User: The target is an ATP-binding protein from Actinomycetes.

Target sequence: MTEQTGTRELEEITSDDTLEHVHALLADLLRTCPVGDMDAMQFELALAEIGANIIEHARDGSTVHLRLEVEVTPDRIEARYRDDGHPARVDLDAVSLPEDVAERGRGLAIAVRVLDELSYRRSDGHNLWRLVRNRTA

Starting nanobody, numbered sequentially along the chain: QVQLVESGGGLVQAGGSLRLSCAASGSTSKIYAMGWYRQAPGKERELVAAIELIIDQTYYADSVKGRFTISRDNAKNTVYLQMNSLKPEDTAVYYCAAADANRDEPYWGQGTQVTVSS

Backbone model:
């Protein structure tokens, strides 16, 4: 409608409001770079699932810095999360409830289902996530 | 459309070690977890170990913690179960399973026999 490409970013210390800020960032980008309703809805779902995973693992009382960049191009929607919290991998030998594990696995399965690419790596003290959905006509 | 091929089972004396392998082939792009179940005669199939493939989150049954280790290779389509300090109680058919994001039921391998003698 108005732009074929666009990028938005946020960077903040994680809080209970962070997911709302993520949703608002995507909504603002999509207002200027519209995509199909299904692509927008499914990408937002995946973005929120990964975001929630990051925020849940930041609740050990330490300060966690989160950066998110979202880009729309004619071909795809892409997001990159970066945070300095604990690695996403959790050692289950600690006393963790099975329900918490089941919820994380469910969210990752949802993201895998709706995205064309989902990857994670740990580098230099940061968690790095990459989310890609190819756009349909 | 996914095939799982297990290998590495066999007969071993108590205290010994075995390494199981499971290779996944076919349409694997939506596989997000793989793992091992076992079934002894007259018992129900039980989870032994699993790994979530996006973040490498691992899970172990209490009975094998500290003795078994699940891992995967760089290709992400093969998982391993290193079984150390084996006990007669570990005797079972071991099945590889793979969870696909588009399916309610996992894919299953045909199983490999592990027998631990005293």
């Amino acid at each position: 409608m108005t732009e074929q490409t666009g990028t938005r970013e946020l960077e903040e210390i994680t809080s209970d409001d962070t997911l709302e800020h993520v949703h608002a960032l995507l909504a603002d980008l999509l207002r200027t770079c519209p995509v199909g309703d299904m692509d927008a809805m499914q990408f937002e779902l995946a973005l929120a699932e990964i975001g929630a995973n990051i925020i849940e693992h930041a609740r050990d009382g330490s300060t966690v810095h989160l950066r998110l960049e979202v880009e729309v191009t004619p071909d795809r929607i892409e997001a990159r999360y970066r945070d300095d919290g604990h690695p996403a991998r959790v050692d289950l030998d600690a006393v963790s409830l099975p329900e918490d594990v089941a919820e994380r696995g469910r969210g990752l399965a949802i993201a895998v289902r709706v995205l064309d690419e989902l990857s994670y790596r740990r580098s230099d003290g940061h968690n790095l996530w990459r989310l890609v959905r190819n756009r349909t006509a | 459309q996914v095939q799982l091929v297990e290998s590495g089972g066999g007969l071993v004396q108590a205290g010994g070690s075995l390494r199981l392998s499971c290779a996944a082939s076919g349409s694997t792009s939506k596989i997000y977890a793989m793992g091992w179940y076992r079934q002894a005669p007259g018992k129900e199939r039980e989870l032994v170990a699993a790994i979530e493939l996006i973040i490498d989150q691992t899970y172990y049954a209490d009975s094998v913690k500290g003795r078994f280790t699940i891992s995967r290779d760089n290709a992400k389509n093969t998982v391993y179960l290193q079984m150390n300090s084996l006990k007669p109680e570990d005797t079972a058919v071991y099945y590889c399973a793979a969870a696909d994001a588009n399916r309610d039921e996992p894919y299953w391998g045909q199983g490999t026999q592990v027998t631990v003698s005293s």

Model: All structures and binding effects discussed here are computed rather than measured.

User: How do Y32G and Y59F in the binder affect the bound state?

Model: It is predicted to be greatly destabilised. In the starting design, our baseline, Tyr32 in CDR1 rests on target Ala109, and Tyr59 in CDR2 on target Leu92. The variant has no reliable pose. Removing a whole ring at position 32 seems costlier than removing a hydroxyl at 59, but the effects are not separated.

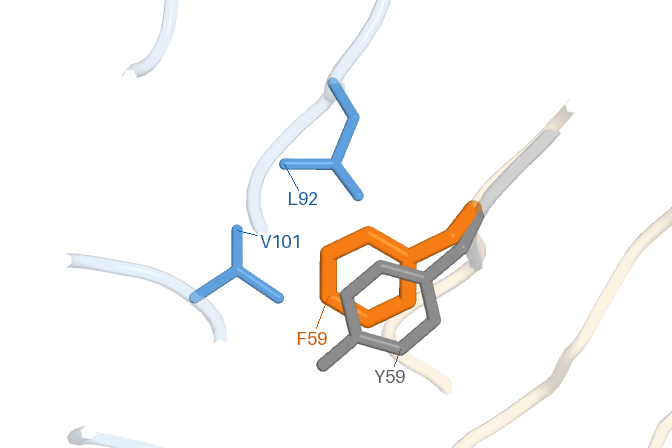
Y59F overlaid on the baseline pose near target Leu92 and Val101, with the old side chain gray, the new orange and target residues blue. Here and below, any dashes link polar atoms that lie close in one sampled model; some don't hold up in repeat predictions, and the text doesn't count them.

User: Will D56E with N102D let the binder engage the target more strongly?

Model: No, about as strongly, the model suggests. Position 56 in CDR2 makes no lasting contact with either side chain. In CDR3, Asp102 only grazes target Arg113, as Asn102 does, so the opposite charges apparently gain little. The pose shifts and binder Gln57 leaves target Leu92. The baseline stays.

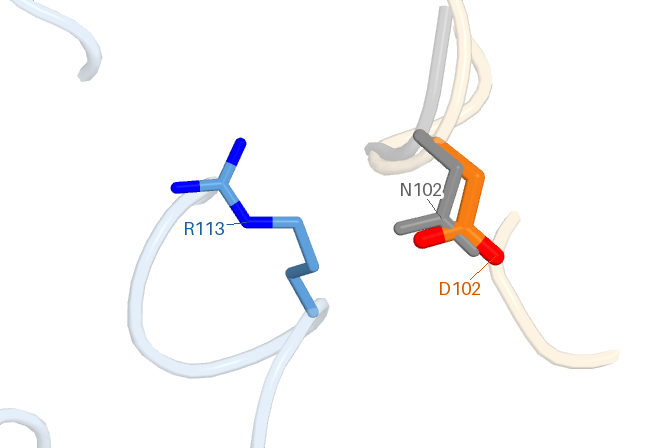
N102D beside target Arg113, with the old binder overlaid on the new pose.

User: Is complex formation favoured or disfavoured by K30F and A101Y?

Model: Strongly disfavoured in the prediction, with no dependable pose. Binder Lys30 in CDR1 hydrogen-bonds to the backbone of target Val112 and Leu115. Binder Ala101 in CDR3 fits against target Val112 and Arg113, bonding to the latter through its own backbone. Phenylalanine has no side-chain donor, and tyrosine may be too large for alanine's place.

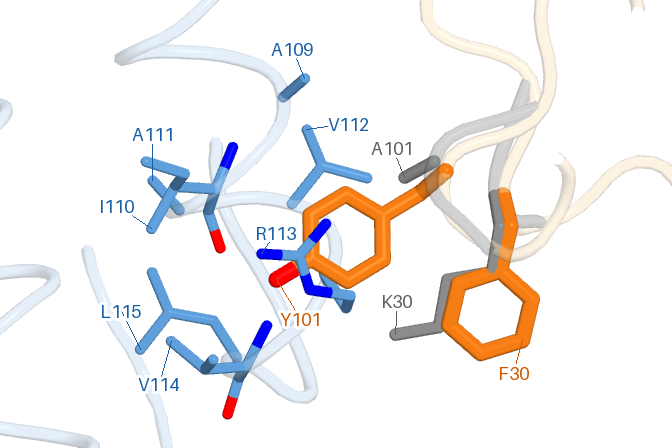
A101Y and K30F overlaid on the baseline pose near target Val112, Arg113 and Leu115.

User: Is the Y32M, Y59I variant predicted to be the better binder?

Model: No, predicted far worse, and it cannot be placed with confidence. The binder's tyrosines on target Ala109 and Leu92 both become aliphatic residues. These are still hydrophobic, so hydrophobicity alone seems insufficient, and shape may matter at one or both positions.

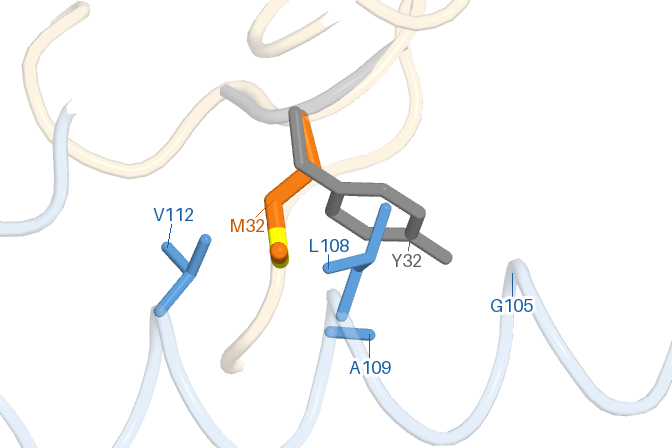
Y32M overlaid on the baseline pose near target Leu108, Ala109 and Val112.

User: With Y32W and Q57S, is binding tightened or loosened?

Model: Tightened, by the look of the prediction, and this becomes the baseline. Binder Trp32 keeps target Ala109 and also reaches Val95 and Val112, plausibly because its broad ring covers more nonpolar surface. Binder Ser57 retains glutamine's hydrogen bond to the target Val90 backbone but gives up Leu92.

The pose shifts, bringing binder Glu52 against target Leu92, while framework Tyr37 meets target Leu97 and hydrogen-bonds to its backbone. Either mutation could contribute to the gain.

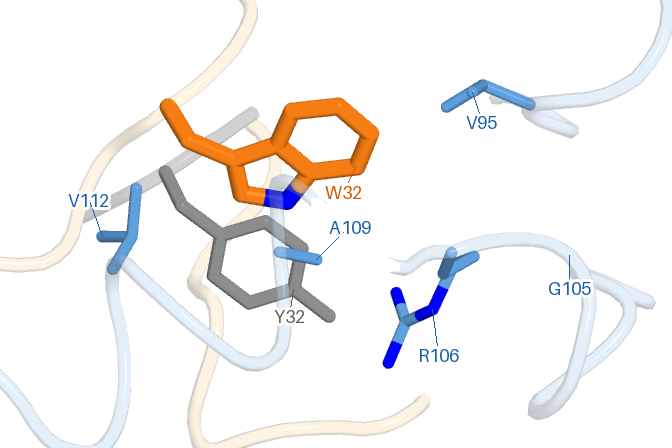
Y32W with target Val95, Ala109 and Val112.

User: How would you characterise the impact of I54V and N102L on the bound state?

Model: Its predicted stability is essentially unaltered. In CDR2, the shorter Val54 keeps target Leu108 and Leu118 but loses Val112 and Ser119. Binder Leu102 lies against target Arg113, which asparagine only brushes. A loss and a gain may cancel, or both may be minor. Neither mutation is carried forward here.

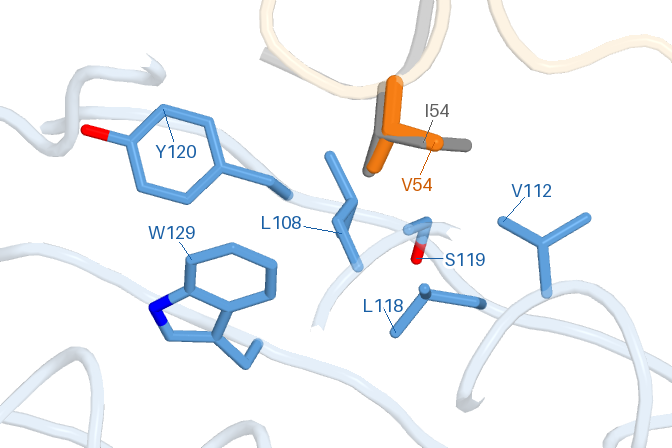
I54V with target Leu108, Val112, Leu118 and Ser119.

User: Will W32P and A99F strengthen engagement?

Model: No, it is expected to be much weaker, with no credible pose. Proline removes the binder ring spanning target Val95, Ala109 and Val112, and constrains the CDR1 backbone. Binder Ala99 in CDR3 only skims target Leu97, but that need not mean there is room for phenylalanine.

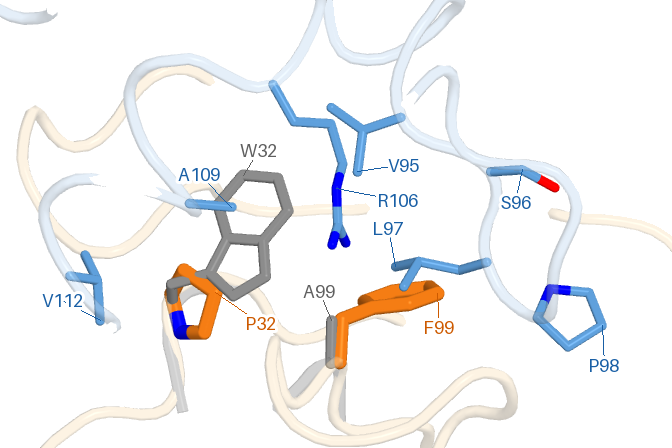
W32P and A99F overlaid on the baseline pose near target Val95, Leu97 and Ala109.

User: Do W32Y, I54V, I55G and E105D favour complex formation?

Model: They are predicted to disfavour it heavily, leaving the pose uncertain. Binder Ile55 in CDR2 nestles against target Ala88, Arg89, Tyr120 and Trp129, and glycine has no side chain to fill that space. Tyr32 and Val54, each tolerated earlier, also trim nonpolar surface, while binder Glu105 in CDR3 hardly reaches target Pro98. Losing Ile55 is a likely cause, though it is not isolated.

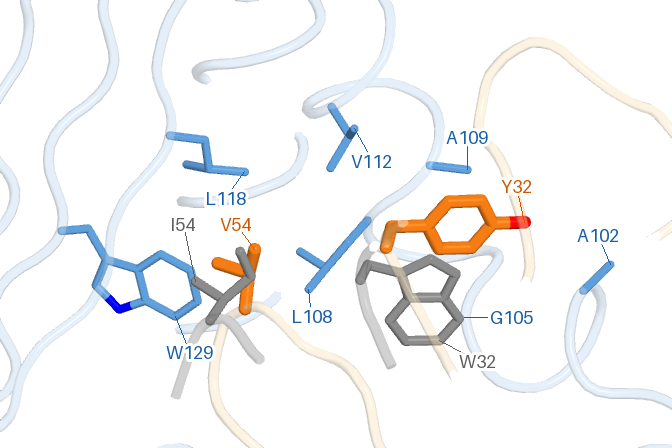
I54V and W32Y with target Leu108, Ala109, Val112 and Leu118.

User: Is the I54R, N102D variant predicted to bind better?

Model: No, far worse, without a trustworthy pose. Binder Ile54 sits among target Leu108, Val112, Leu118 and Ser119, a mostly nonpolar patch that probably suits a long, charged arginine poorly. Asp102, near target Arg113, was tolerated on the earlier baseline, which points suspicion at I54R.

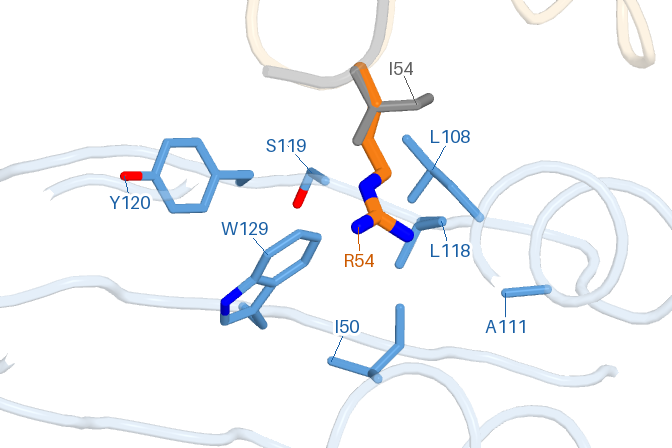
I54R overlaid on the baseline pose near target Leu108, Leu118 and Ser119.

User: Do E52F, S57Q, N102F and E105D tighten or loosen binding?

Model: They loosen it greatly in the model, and no clear pose emerges. Binder Glu52 in CDR2 lies against target Leu92 and Leu108. Phenylalanine sounds suitable there, yet may be too bulky, especially with glutamine restored at binder position 57 beside target Val90. Binder Asn102 and Glu105 make only marginal contacts, and the blame cannot be divided.

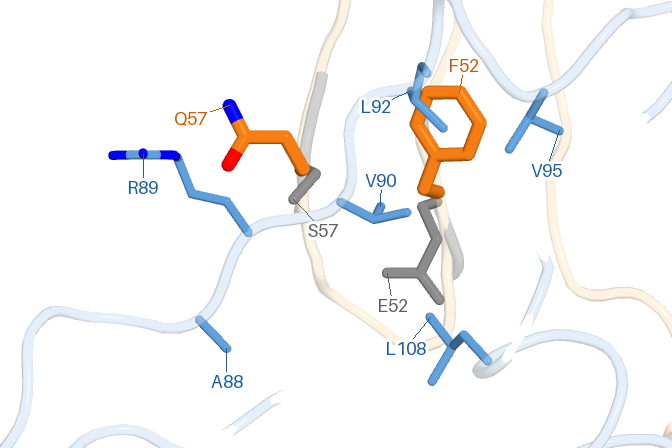
E52F and S57Q overlaid on the baseline pose near target Val90, Leu92 and Leu108.

User: What do M34F and I55F do to the bound state?

Model: They are computed to destabilise it severely, with no convincing pose. Binder Met34 in CDR1 scarcely meets target Leu97, so its replacement might instead disturb the nanobody's own packing. At binder position 55, a rigid ring may fit against target Tyr120 and Trp129 less well than branched isoleucine.

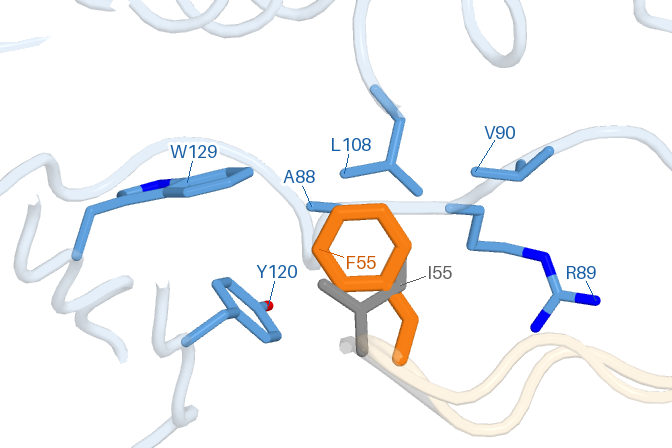
I55F with target Ala88, Tyr120 and Trp129.

User: Will K30S and I55A let the binder engage more strongly?

Model: No, much less strongly by prediction, and the pose is unresolved. In the baseline, binder Lys30 hydrogen-bonds to the backbone of target Val112, Arg113 and Leu115, which serine is probably too short to reach. Alanine also removes most of the binder side chain lying against target Tyr120 and Trp129.

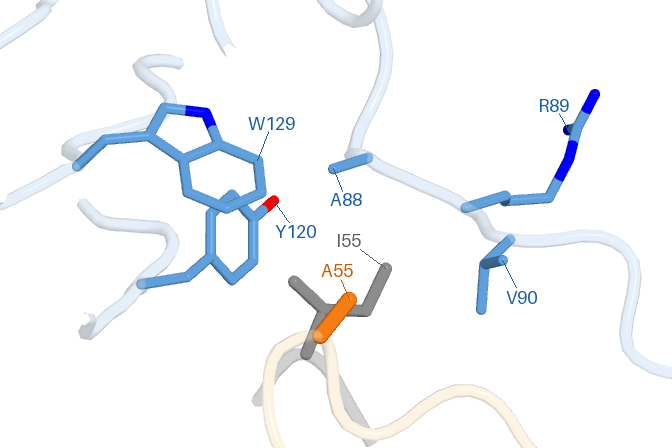
I55A overlaid on the baseline pose near target Ala88, Tyr120 and Trp129.

User: Is complex formation favoured or disfavoured by I54R, I55V, Y59H and N102E?

Model: Sharply disfavoured, according to the model, which finds no reliable pose. Binder Arg54 again brings charge to the patch around target Leu108, and Val55 offers less bulk to target Trp129. His59 replaces a tyrosine touching target Leu92 and Asp93, and Glu102 adds an acid near target Arg113. Since I54R appears in another poor variant, this says little about the other mutations.

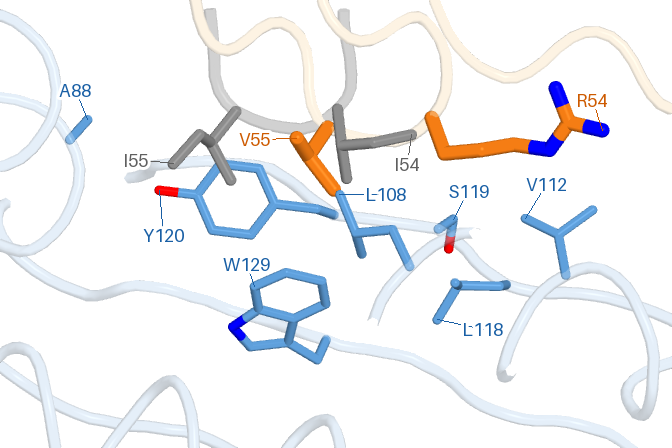
I55V and I54R with target Leu108, Leu118, Tyr120 and Trp129.

User: Is the N102D, E105I variant predicted to be the better binder?

Model: No, predicted worse. Binder Asp102 still just brushes target Arg113, and Ile105 loses glutamate's faint contact with target Pro98. The pose shifts, and binder Tyr37 loses its packing on target Leu97 and Pro98 along with its hydrogen bond. The cost may therefore arise away from the mutated residues.

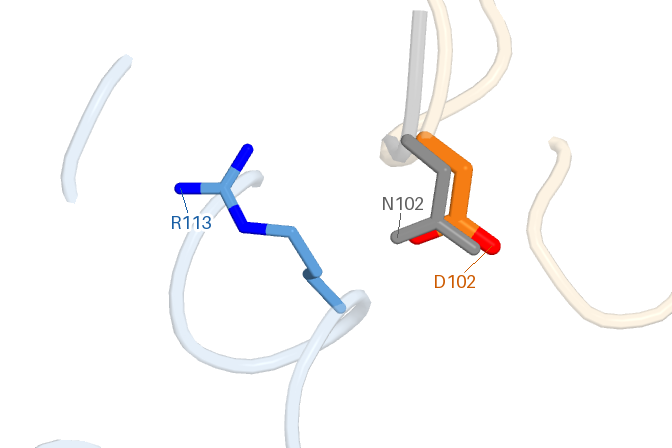
N102D beside target Arg113.

User: With S29T, I54V, Y59G and N102L, is binding tightened or loosened?

Model: Tightened, the prediction indicates, making this the new baseline. Binder Val54 keeps target Leu108 and Leu118 while losing Val112 and Ser119, and binder Leu102 settles on target Arg113. Thr29 in CDR1 loses serine's slight touch on target Val112, and Gly59 only grazes target Leu92. Framework Leu47 gains target Val95, while binder Tyr37 loses its hydrogen bond and Glu52 leaves target Leu92.

I54V with N102L was neutral, so the gain presumably involves S29T, Y59G or the combination. Removing the tyrosine may let the framework approach, but the contacts do not clearly explain the result.

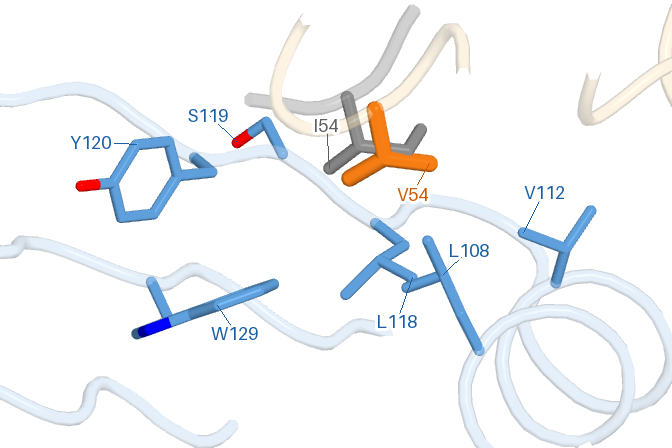
I54V with target Leu108, Val112 and Leu118.

User: How do A50V, E52W, I55W and A101Y affect the bound state?

Model: It is predicted to be greatly destabilised, with no dependable pose. Every mutation adds bulk. Binder Ala50 in CDR2 lies just within reach of target Leu92, while Glu52 already meets target Leu108, Ile55 target Trp129, and Ala101 target Val112. Crowding is a reasonable guess.

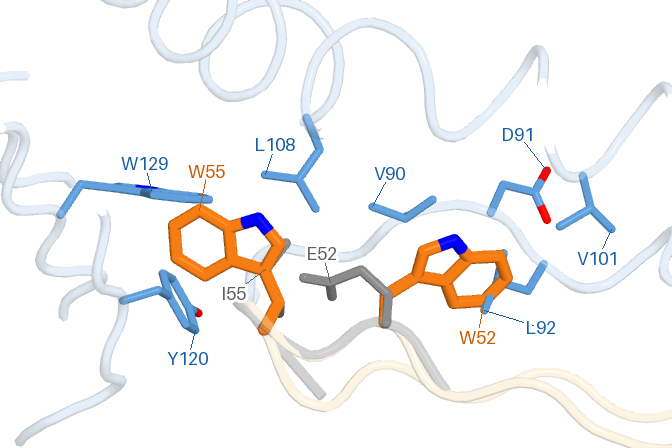
I55W and E52W overlaid on the baseline pose near target Leu108, Tyr120 and Trp129.

User: Will K30R, I55E, G59D and L102I let the binder engage more strongly?

Model: No, far less strongly in the model, and the pose is uncertain. Binder Glu55 would put a charge against target Tyr120 and Trp129, and Asp59 another near target Leu92. Arg30 changes the geometry of the donor serving the target backbone, and Ile102 changes the branching beside target Arg113. Burying Glu55 is a plausible, unproven cause.

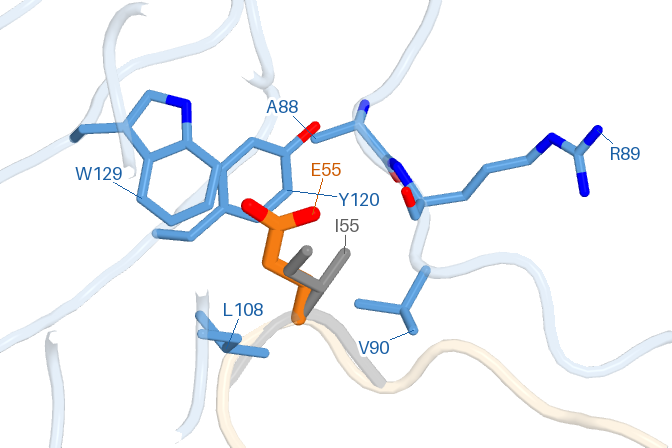
I55E overlaid on the baseline pose near target Ala88, Tyr120 and Trp129.

User: Which design comes out best overall?

Model: The one carrying S29T, Y32W, I54V, Q57S, Y59G and N102L. It is predicted to bind far better than the start, with moderate confidence in its interface.

Its sequence is: QVQLVESGGGLVQAGGSLRLSCAASGSTTKIWAMGWYRQAPGKERELVAAIELVIDSTGYADSVKGRFTISRDNAKNTVYLQMNSLKPEDTAVYYCAAADALRDEPYWGQGTQVTVSS

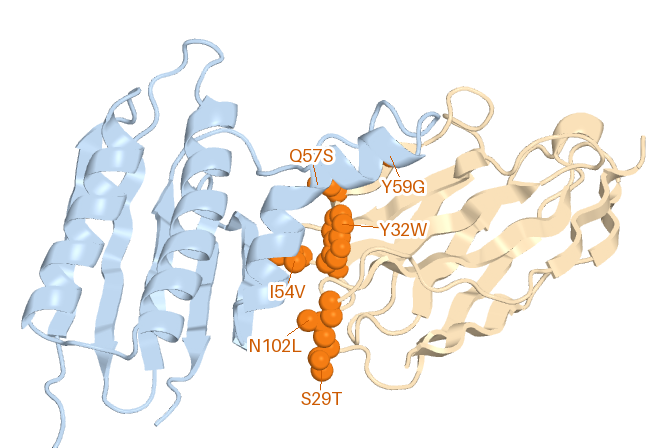
The final complex, with the target pale blue, the binder pale orange and side chains that differ from the start as orange spheres.

User: What does this target want from a binder?

Model: The predictions favour well-fitted nonpolar contacts supported by hydrogen bonds to the target backbone. On the binder, that means a broad aromatic, Trp32, over target Gly105, Ala109 and Val112; isoleucine or valine at 54 against target Leu108 and Leu118; and Ile55 against target Tyr120 and Trp129. Binder Lys30 bonds to the backbone around target Val112, and the small, polar Ser57 to that of target Val90. Binder Ala101 and Leu102 meet target Arg113, while framework Tyr37 and Leu47 meet target Pro98 and Val95. Position 59 can do without a side chain.

The predictions argue against replacing binder Lys30 or Ile55, losing the ring at 32, putting arginine at 54, or adding large rings at 52 and 101, and an acid at 102 shows no benefit. Because mutations always come in groups, each of these preferences remains an inference.